# Substitutions in an antibody Fv against a gammaproteobacterial acyl carrier protein

Target, an acyl carrier protein from Gammaproteobacteria: MSNVVRDFIVSLLEKKQAIPAVLDINDYRFMESGHIDSLAVMKFILQIEDKFDIEISDEDMLSQQFQTVGGLSAIVNEKIGLK

Starting Fv, heavy (HC) and light (LC) variable domains: VH: EVQLVESGGGLIQPGGSLRLSCAASGLTISTHKMSWVRQAPGKGLEWVSVIKSRGGTYYADSVKGRFTISRDNSKNTLYLQMNSLRAEDTAVYYCARTHIYIDSWGQGTLVTVSS VL: DIQMTQSPSSLSASVGDRVTITCQASQDVLKFLNWYQQKPGKAPKLLIYDATSLQTGVPSRFSGSGSGTDFTFTISSLQPEDIATYYCQQSWGTPWTFGQGTRLEIK

A model of the two together, with the target as the first chain:
């Protein structure tokens, strides 16, 4: 079963730069790695919110789940399902 | 259960205007992405417009500048204002609840643009 | 705009046949590809979303596969009630676009 949310997030990251080879893409830490810095993070989140018509709160952004591709994907999927 | 009921279709001359309505029940329009999709007689489906839950809108190039999507949240109703109508706008117009797919469709309302 | 091309445009098959419809996108749409059924005189109905996911209440004889640009819709054993036109639709890019449709008839 594909995860279209994860695929979109990965596509945004790869537009900026290649993602390093990792065992599991869900564990990739896009801010800690420097892939998305503090200047770019707002644009990154707005693109996700726009694509899926959801709101990612400040509380979400401060969560541990936000730190990884898999965790962010789970946050977004949860928001889609609540609608 | 979600129900979407379109109304306001009819016969109009080229250059005229119509406003389509879509009354919703079983969902709150303001919290959902809502679309208009049309189908010309005997033809395929064409996505026309969307209004996002946060208010952003988009239009197909074929209708941009002529059609306006809007909603009245107090009446839980979606609208499509169609101006400067052309013969090629003749179609059944469907109201639709959308995510990254369309999971609910109305029964459609026919708009015929003819001299 | 992303063009969606379905094949075939129409087909006739017998009850019990395996039916395959293909959909090709003009550019990569990942798995943002949906399939709808429209019976004569009715509104379309979602069958498959996200390329492979079966919508609730849809019989298991319907399936979808593919990613990127090439997608397949399959009816494993055709039933009389499956007479309809089938549409693919991409939701990757704006505007969202549909294939031209495939009319399915029973011999």
């Amino acid at each position: 079963m594909s995860n279209v949310v994860r695929d979109f997030i990965v596509s945004l990251l790869e537009k900026k730069q290649a993602i390093p080879a990792v065992l599991d893409i869900n564990d990739y830490r896009f801010m800690e790695s420097g892939h998305i810095d503090s200047l770019a993070v707002m644009k990154f989140i707005l693109q996700i919110e726009d694509k899926f018509d959801i709101e990612i709160s400040d509380e979400d952004m401060l969560s541990q789940q936000f730190q990884t591709v898999g965790g962010l994907s789970a946050i977004v999927n949860e928001k889609i399902g609540l609608k | 259960e979600v129900q979407l009921v379109e109304s306001g279709g009819g016969l109009i001359q080229p250059g005229g205007s119509l406003r389509l309505s879509c009354a919703a029940s079983g969902l709150t329009i303001s919290t959902h992405k809502m679309s208009w999709v049309r189908q010309a007689p005997g033809k395929g489906l064409e996505w026309v417009s969307v209004i996002k839950s946060r208010g952003g809108t988009y239009y197909a190039d074929s209708v941009k500048g002529r059609f306006t999507i809007s909603r009245d949240n107090s009446k839980n109703t979606l609208y499509l204002q169609m101006n400067s109508l052309r013969a090629e706008d003749t179609a059944v117009y469907y109201c639709a609840r959308t995510h990254i797919y369309i999971d609910s469709w109305g029964q459609g309302t026919l708009v015929t643009v003819s001299s | 705009d992303i063009q969606m091309t379905q094949s075939p445009s129409s087909l006739s098959a017998s009850v019990g046949d395996r039916v395959t419809i293909t959909c090709q996108a003009s550019q990569d749409v990942l798995k943002f590809l949906n399939w709808y059924q429209q019976k004569p005189g009715k509104a379309p109905k979602l069958l498959i979303y996200d390329a492979t996911s079966l919508q609730t209440g849809v019989p298991s004889r319907f399936s979808g596969s593919g990613s990127g640009t090439d997608f397949t819709f399959t009816i494993s054993s055709l039933q009389p009630e499956d007479i309809a036109t089938y549409y693919c639709q991409q939701s990757w890019g704006t505007p969202w676009t549909f294939g031209q449709g495939t009319r399915l008839e029973i011999k």

The target site comprised the helical residues Val4, Asp7, Phe8, Ser11, Lys15, Glu49, Asp50, Lys51, Phe52 and Ile80, and the loop residues Met1, Ser2, Asp53, Glu55 and Lys83. Numbering is sequential along each chain, and binder residues carry the prefix HC or LC.

All structures and outcomes here were computed rather than measured, and remain unverified predictions. Each variant was built on the baseline, the best design up to that point. The first baseline was the starting Fv, which could not be placed reliably on the target.

## LC L30F + LC W92F

This variant ranked lower than the baseline. It replaced a leucine in CDR-L1 with an aromatic ring and reduced the indole in CDR-L3 to a phenyl group. Neither design had a dependable pose, so contacts could not explain the drop.

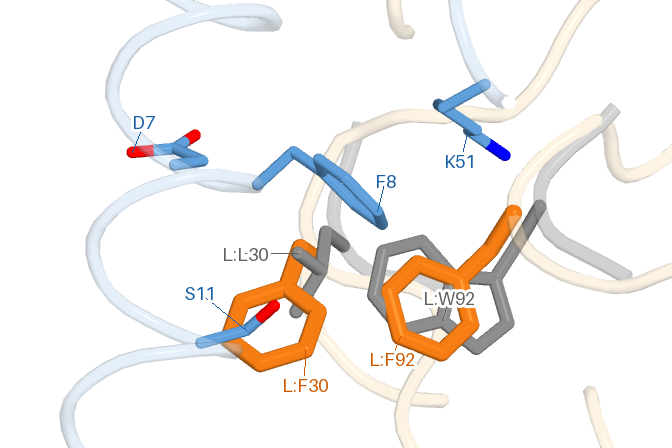
LC W92F and LC L30F with target Asp7, Phe8, Ser11 and Lys51, showing old side chains in gray, new ones in orange and target residues in blue. Only one of the repeated predictions is pictured each time, with dashes for its possible hydrogen bonds; the text counts only contacts that most of the models share.

## HC R54H + LC D50I

Predicted affinity fell with this pair. CDR-H2 traded a long, positive arginine for a mostly neutral histidine, and CDR-L2 traded a carboxylate for a branched hydrocarbon. The pose stayed uncertain, and both substitutions were dropped.

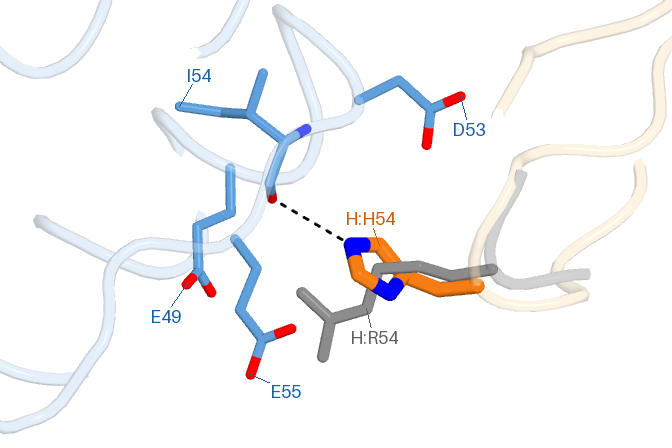
HC R54H with target Glu49, Asp53, Ile54 and Glu55.

## LC L30Q + LC F32Y

These CDR-L1 substitutions ranked worse. Both added polarity, through an amide in place of leucine and a hydroxyl on the phenylalanine ring. With no settled pose, it was unclear whether either group faced the target.

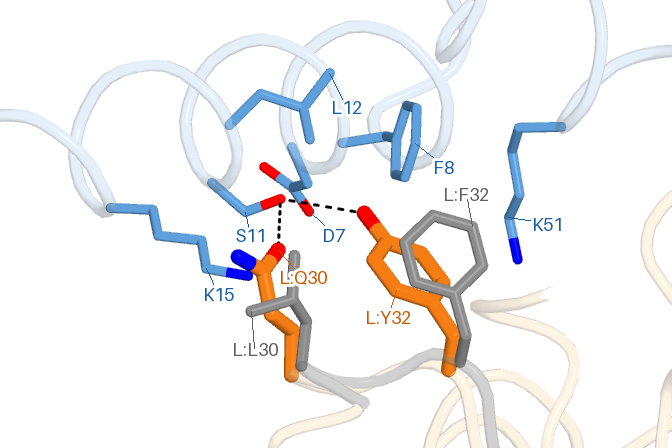
LC F32Y and LC L30Q with target Asp7, Phe8, Ser11, Leu12, Lys15 and Lys51, with the old binder overlaid on the new pose.

## HC H32Q + LC K31T

The modelled interaction got weaker. Glutamine replaced an imidazole in CDR-H1, while threonine shortened a CDR-L1 side chain and removed its positive charge. No trustworthy contacts emerged, and the baseline stood.

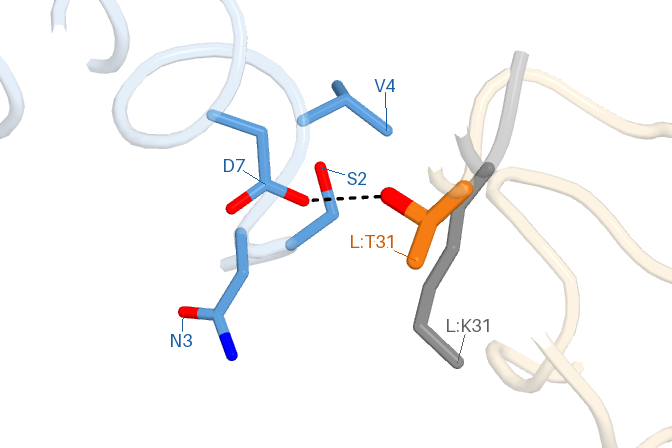
LC K31T with target Ser2, Asn3, Val4 and Asp7.

## HC K52R

This single substitution was expected to reduce affinity. Arginine kept the positive charge in CDR-H2 but spread it over a larger, flat group. Charge alone was apparently not enough to make the two residues equivalent, although the unresolved pose offered no structural reason.

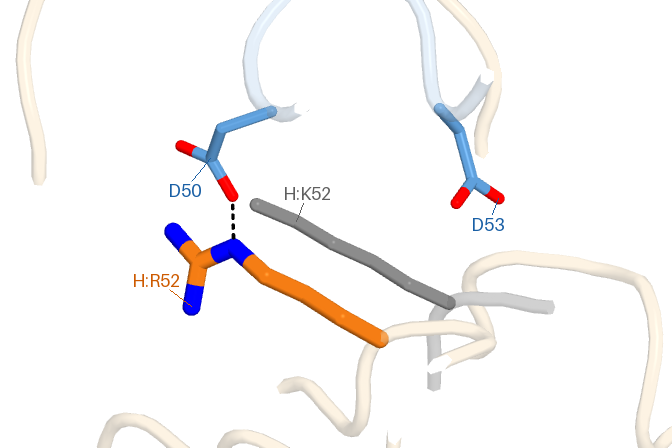
HC K52R with target Asp50 and Asp53.

## HC S53F

The phenylalanine variant ranked lower. A small CDR-H2 side chain that could form hydrogen bonds became a bulky ring that could not. Either difference might have mattered, but the Fv's placement was too uncertain to tell.

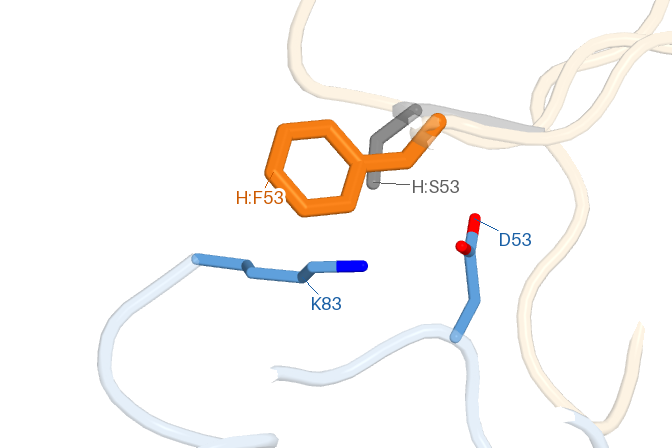
HC S53F with target Asp53 and Lys83.

## LC T52I + LC W92V

Together, these lowered predicted affinity. CDR-L2 lost a hydroxyl, and the large aromatic side chain in CDR-L3 shrank to a short, branched one. The complex remained poorly defined, and neither was kept.

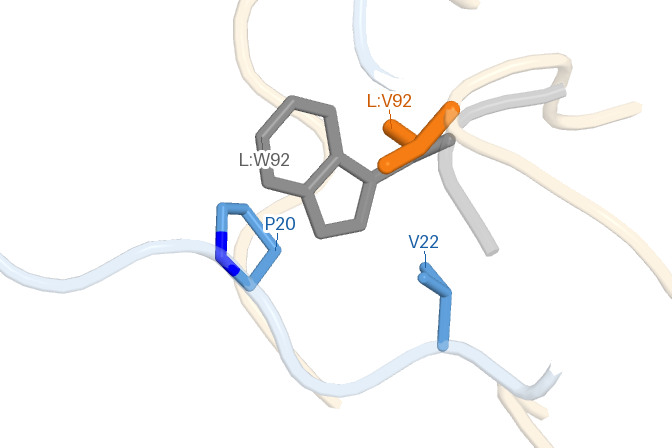
LC W92V with target Pro20 and Val22, with the old binder overlaid on the new pose.

## HC K33H + LC F32Y

This combination ranked worse than the baseline. It exchanged a CDR-H1 lysine for histidine and again added a hydroxyl to LC Phe32, without yielding a reliable pose. Tyrosine had now appeared in two lower-ranked pairs, but never alone, so its own effect was unknown.

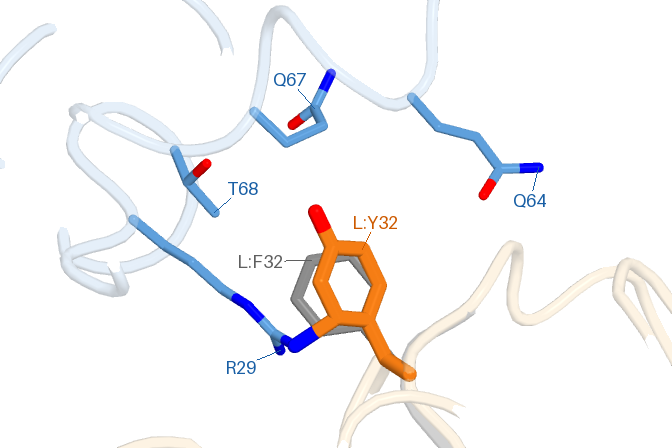
LC F32Y with target Arg29, Gln64, Gln67 and Thr68, with the old binder overlaid on the new pose.

## HC S53N + LC S91F

Replacing these two serines weakened the modelled interaction. The one in CDR-H2 became a larger polar amide, and the one in CDR-L3 a hydrophobic ring. There were no dependable contacts to compare, and both serines stayed.

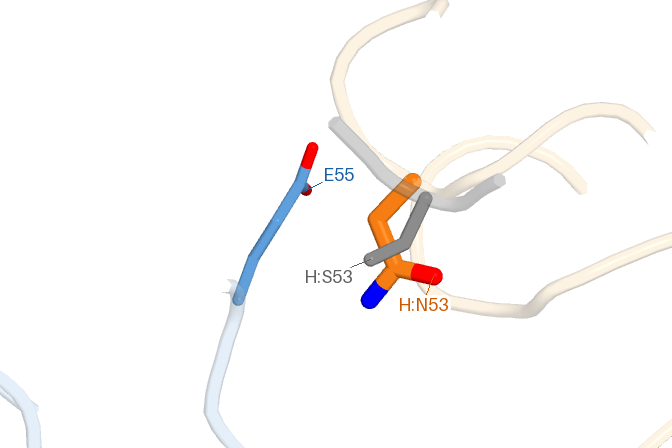
HC S53N with target Glu55, with the old binder overlaid on the new pose.

## HC I100L + LC D50P

This variant ranked lower. Leucine shifted the branch point of a CDR-H3 side chain, while proline removed a charge and restricted the backbone of CDR-L2. The pose was still unresolved, so the starting Fv remained the baseline.

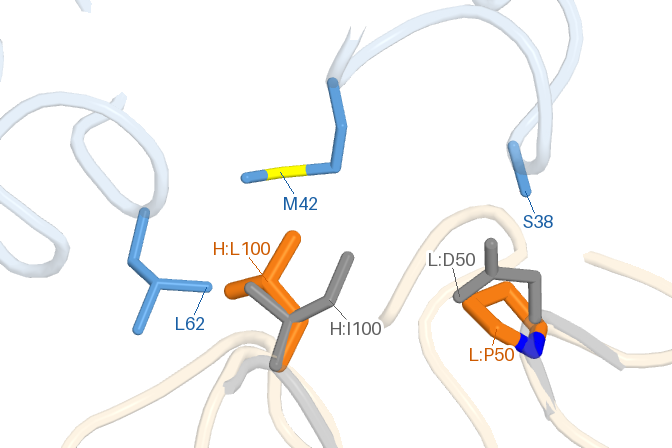
HC I100L and LC D50P with target Ser38, Met42 and Leu62, with the old binder overlaid on the new pose.

## HC G56K + HC I100L

This variant ranked higher and became the baseline. The Fv now took a defined position on the target. HC Leu100 in CDR-H3 rested against target Phe52, a natural match between an aliphatic side chain and an aromatic ring. HC Lys56 in CDR-H2, where glycine had offered no side chain, just reached target Asp50 and brought a complementary charge toward it.

Either substitution, or both, could have helped to settle the pose. The same leucine had been part of a lower-ranked pair with LC D50P, which showed how little one pair reveals about its members.

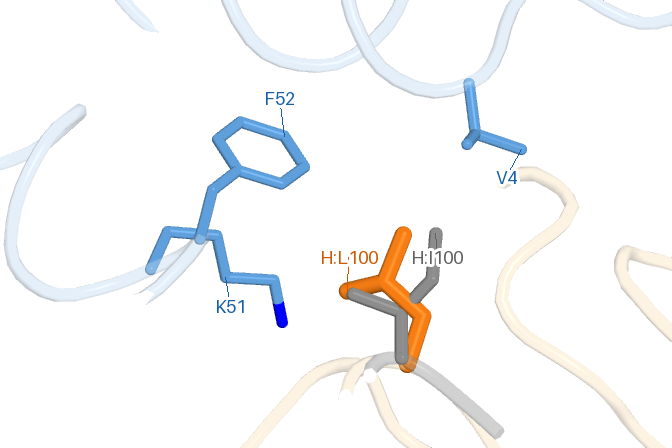
HC I100L with target Val4, Lys51 and Phe52.

## LC T94E

Predicted affinity rose sharply, and the substitution was carried forward. LC Thr94 in CDR-L3 had made no consistent contact with the target. LC Glu94 lay near target Asp50, an approach of two negative charges that would ordinarily be unfavorable, so its own contact did not explain the gain.

Elsewhere, LC Phe32 gained packing against target Phe52. The glutamate may have acted indirectly, by favoring a loop arrangement or pose that brought those rings together, but this was only an inference.

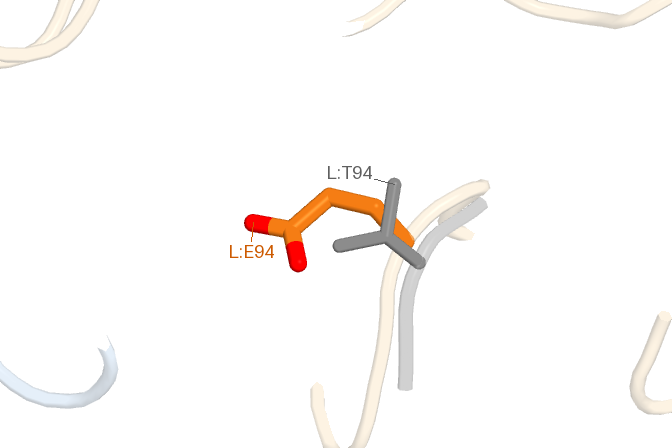
LC T94E, with no target residue near enough to be drawn.

## HC H99Q + LC W92Y

The modelled interaction got stronger, and both substitutions entered the baseline. LC Trp92 had lain against target Phe8 and made a backbone hydrogen bond to target Lys51. LC Tyr92 kept both and added a hydrogen bond to target Lys15. Tyrosine plausibly suited this spot because its ring could cover a hydrophobic residue while its hydroxyl reached a polar one.

In CDR-H3, HC His99 had had no steady partner, whereas HC Gln99 grazed target Lys83. LC Leu30 also gained packing against target Phe8 and Ser11. Most of the new contacts involved the light chain, but the improvement could not be assigned to either substitution alone.

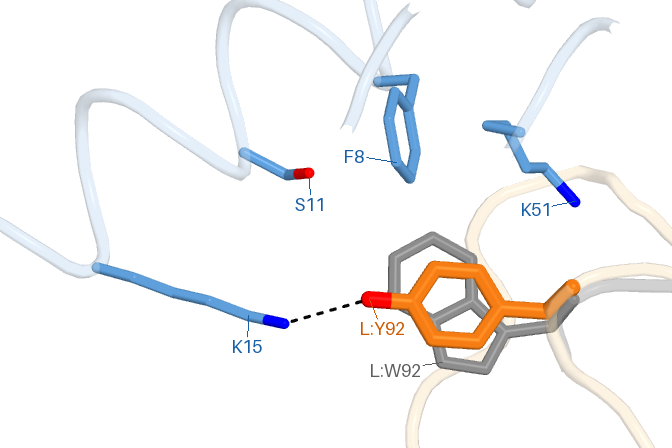
LC W92Y with target Phe8, Ser11, Lys15 and Lys51.

## LC Y92E

Glutamate at this position was expected to reduce affinity, and tyrosine was retained. The backbone hydrogen bond to target Lys51 survived, but the packing against target Phe8 and the hydrogen bond to target Lys15 were lost. A carboxylate might have seemed a good partner for the nearby lysines, yet it formed no salt bridge. This single substitution suggested that the position needed the tyrosine's surface and reach more than a negative charge.

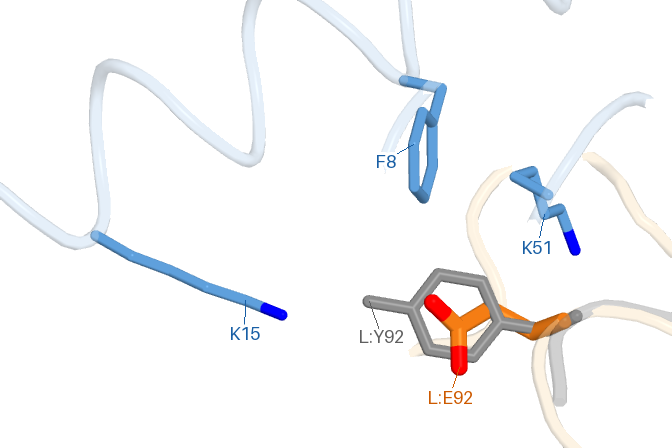
LC Y92E with target Phe8, Lys15 and Lys51.

## HC I29V

The ranking was essentially unchanged, and the baseline stood. Neither isoleucine nor valine at this CDR-H1 position touched the target consistently. Removing one carbon away from the interface apparently mattered little.

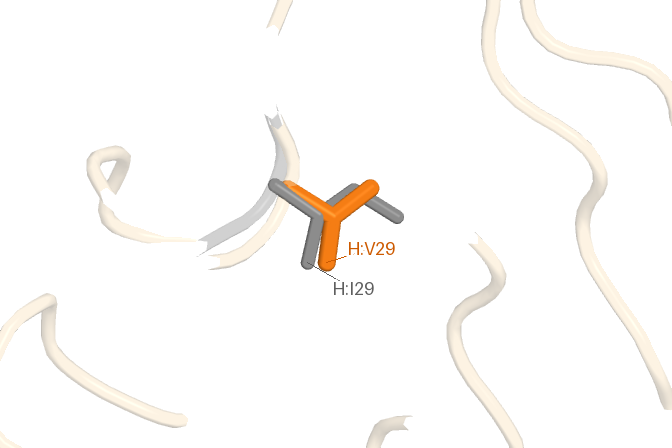
HC I29V, with no target residue near enough to be drawn.

## HC T31R

Predicted affinity stayed about level, so arginine was not adopted. HC Thr31 in CDR-H1 had only brushed target Lys83, while HC Arg31 made a backbone hydrogen bond to it. The long, charged side chain found no partner of its own, which may be why the added bond brought no clear benefit.

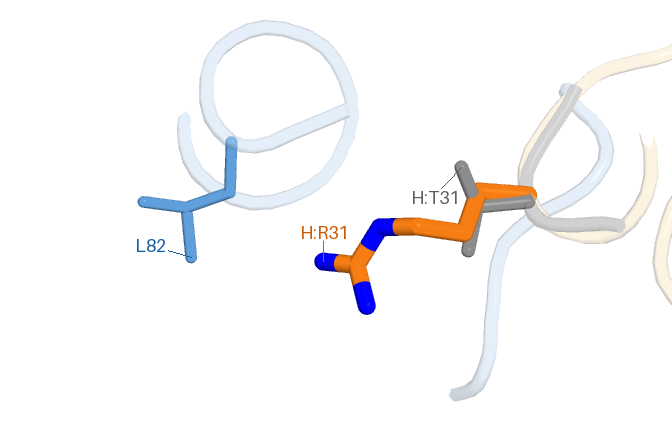
HC T31R with target Leu82.

## HC S53T + LC T52D

This pair ranked about the same as the baseline and was not carried forward. HC Thr53 reproduced the hydrogen bonds of HC Ser53, from the backbone to target Asp53 and from the side chain to target Asp53 and Lys83. The shared hydroxyl probably explained that, with room to spare for the extra methyl group. In CDR-L2, neither LC Thr52 nor LC Asp52 had a stable target contact.

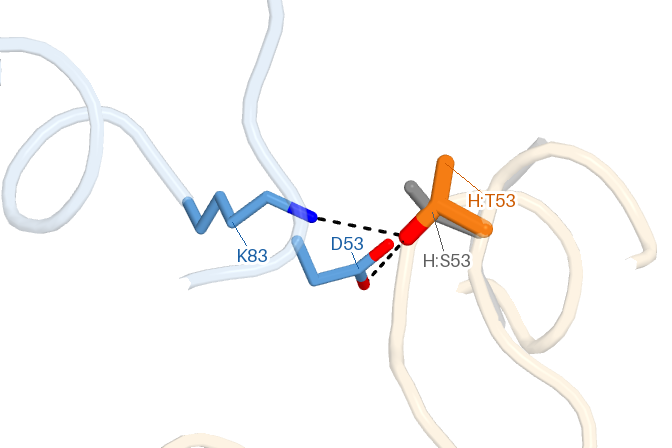
HC S53T with target Asp53 and Lys83.

## HC L100F + LC Y92G

This variant ranked far worse and was discarded. HC Phe100 kept the leucine's contact with target Phe52 and extended to target Ile80. LC Gly92 retained only the backbone hydrogen bond to target Lys51, losing the tyrosine's contacts with target Phe8 and Lys15.

Those same contacts had been lost in LC Y92E, so removal of the tyrosine was a likely contributor, perhaps compounded by glycine's flexibility. Phenylalanine was never tried alone at HC position 100, and its wider contact could not be judged helpful or harmful.

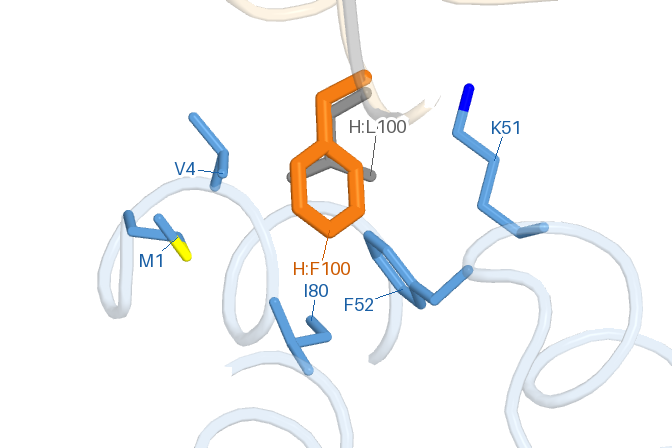
HC L100F with target Met1, Val4, Lys51, Phe52 and Ile80.

## The final design

The best design overall carried HC G56K + HC H99Q + HC I100L + LC W92Y + LC T94E. It ranked far higher than the starting Fv, and its interface was predicted with confidence.

Final sequence: VH: EVQLVESGGGLIQPGGSLRLSCAASGLTISTHKMSWVRQAPGKGLEWVSVIKSRGKTYYADSVKGRFTISRDNSKNTLYLQMNSLRAEDTAVYYCARTQLYIDSWGQGTLVTVSS VL: DIQMTQSPSSLSASVGDRVTITCQASQDVLKFLNWYQQKPGKAPKLLIYDATSLQTGVPSRFSGSGSGTDFTFTISSLQPEDIATYYCQQSYGEPWTFGQGTRLEIK

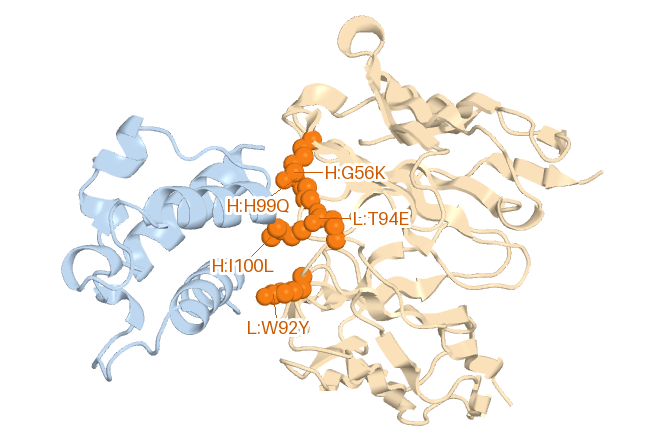
The whole final complex, with the target in pale blue, the binder in pale orange and side chains that differ from the start as orange spheres.

## What this target wants from a binder

The predictions favored hydrophobic cover over target Val4, Phe8 and Phe52. In the final model, LC Phe32 lay against all three and target Lys51. Around it, LC Leu30 met target Phe8 and Ser11, LC Asp50 met target Val4, and HC Leu100 met target Phe52. The best-supported side chain was LC Tyr92, whose ring covered target Phe8 while it hydrogen-bonded to target Lys15. The backbones of LC Ser91 and LC Tyr92 both engaged target Lys51.

At the acidic part of the site, the predictions favored positive charges and hydroxyls. HC Lys52 and HC Lys56 formed salt bridges with target Asp50, HC Lys52 also bonded to its backbone, and HC Tyr58 added a hydrogen bond to the same residue. HC Lys33 lay against target Asp53. HC position 53 suited a small hydroxyl side chain, serine or apparently threonine, bridging target Asp53 and Lys83. LC Glu94 was strongly favored over threonine despite its proximity to target Asp50, for reasons the contacts left unclear.

The clearest thing to avoid was replacing LC Tyr92 with a side chain that gave up its packing and hydrogen bond. Arginine at HC position 52 and phenylalanine at HC position 53 were also disfavored, though only before the pose had settled. The substitutions at HC positions 29 and 31, away from the interface or at its edge, offered no clear predicted gain.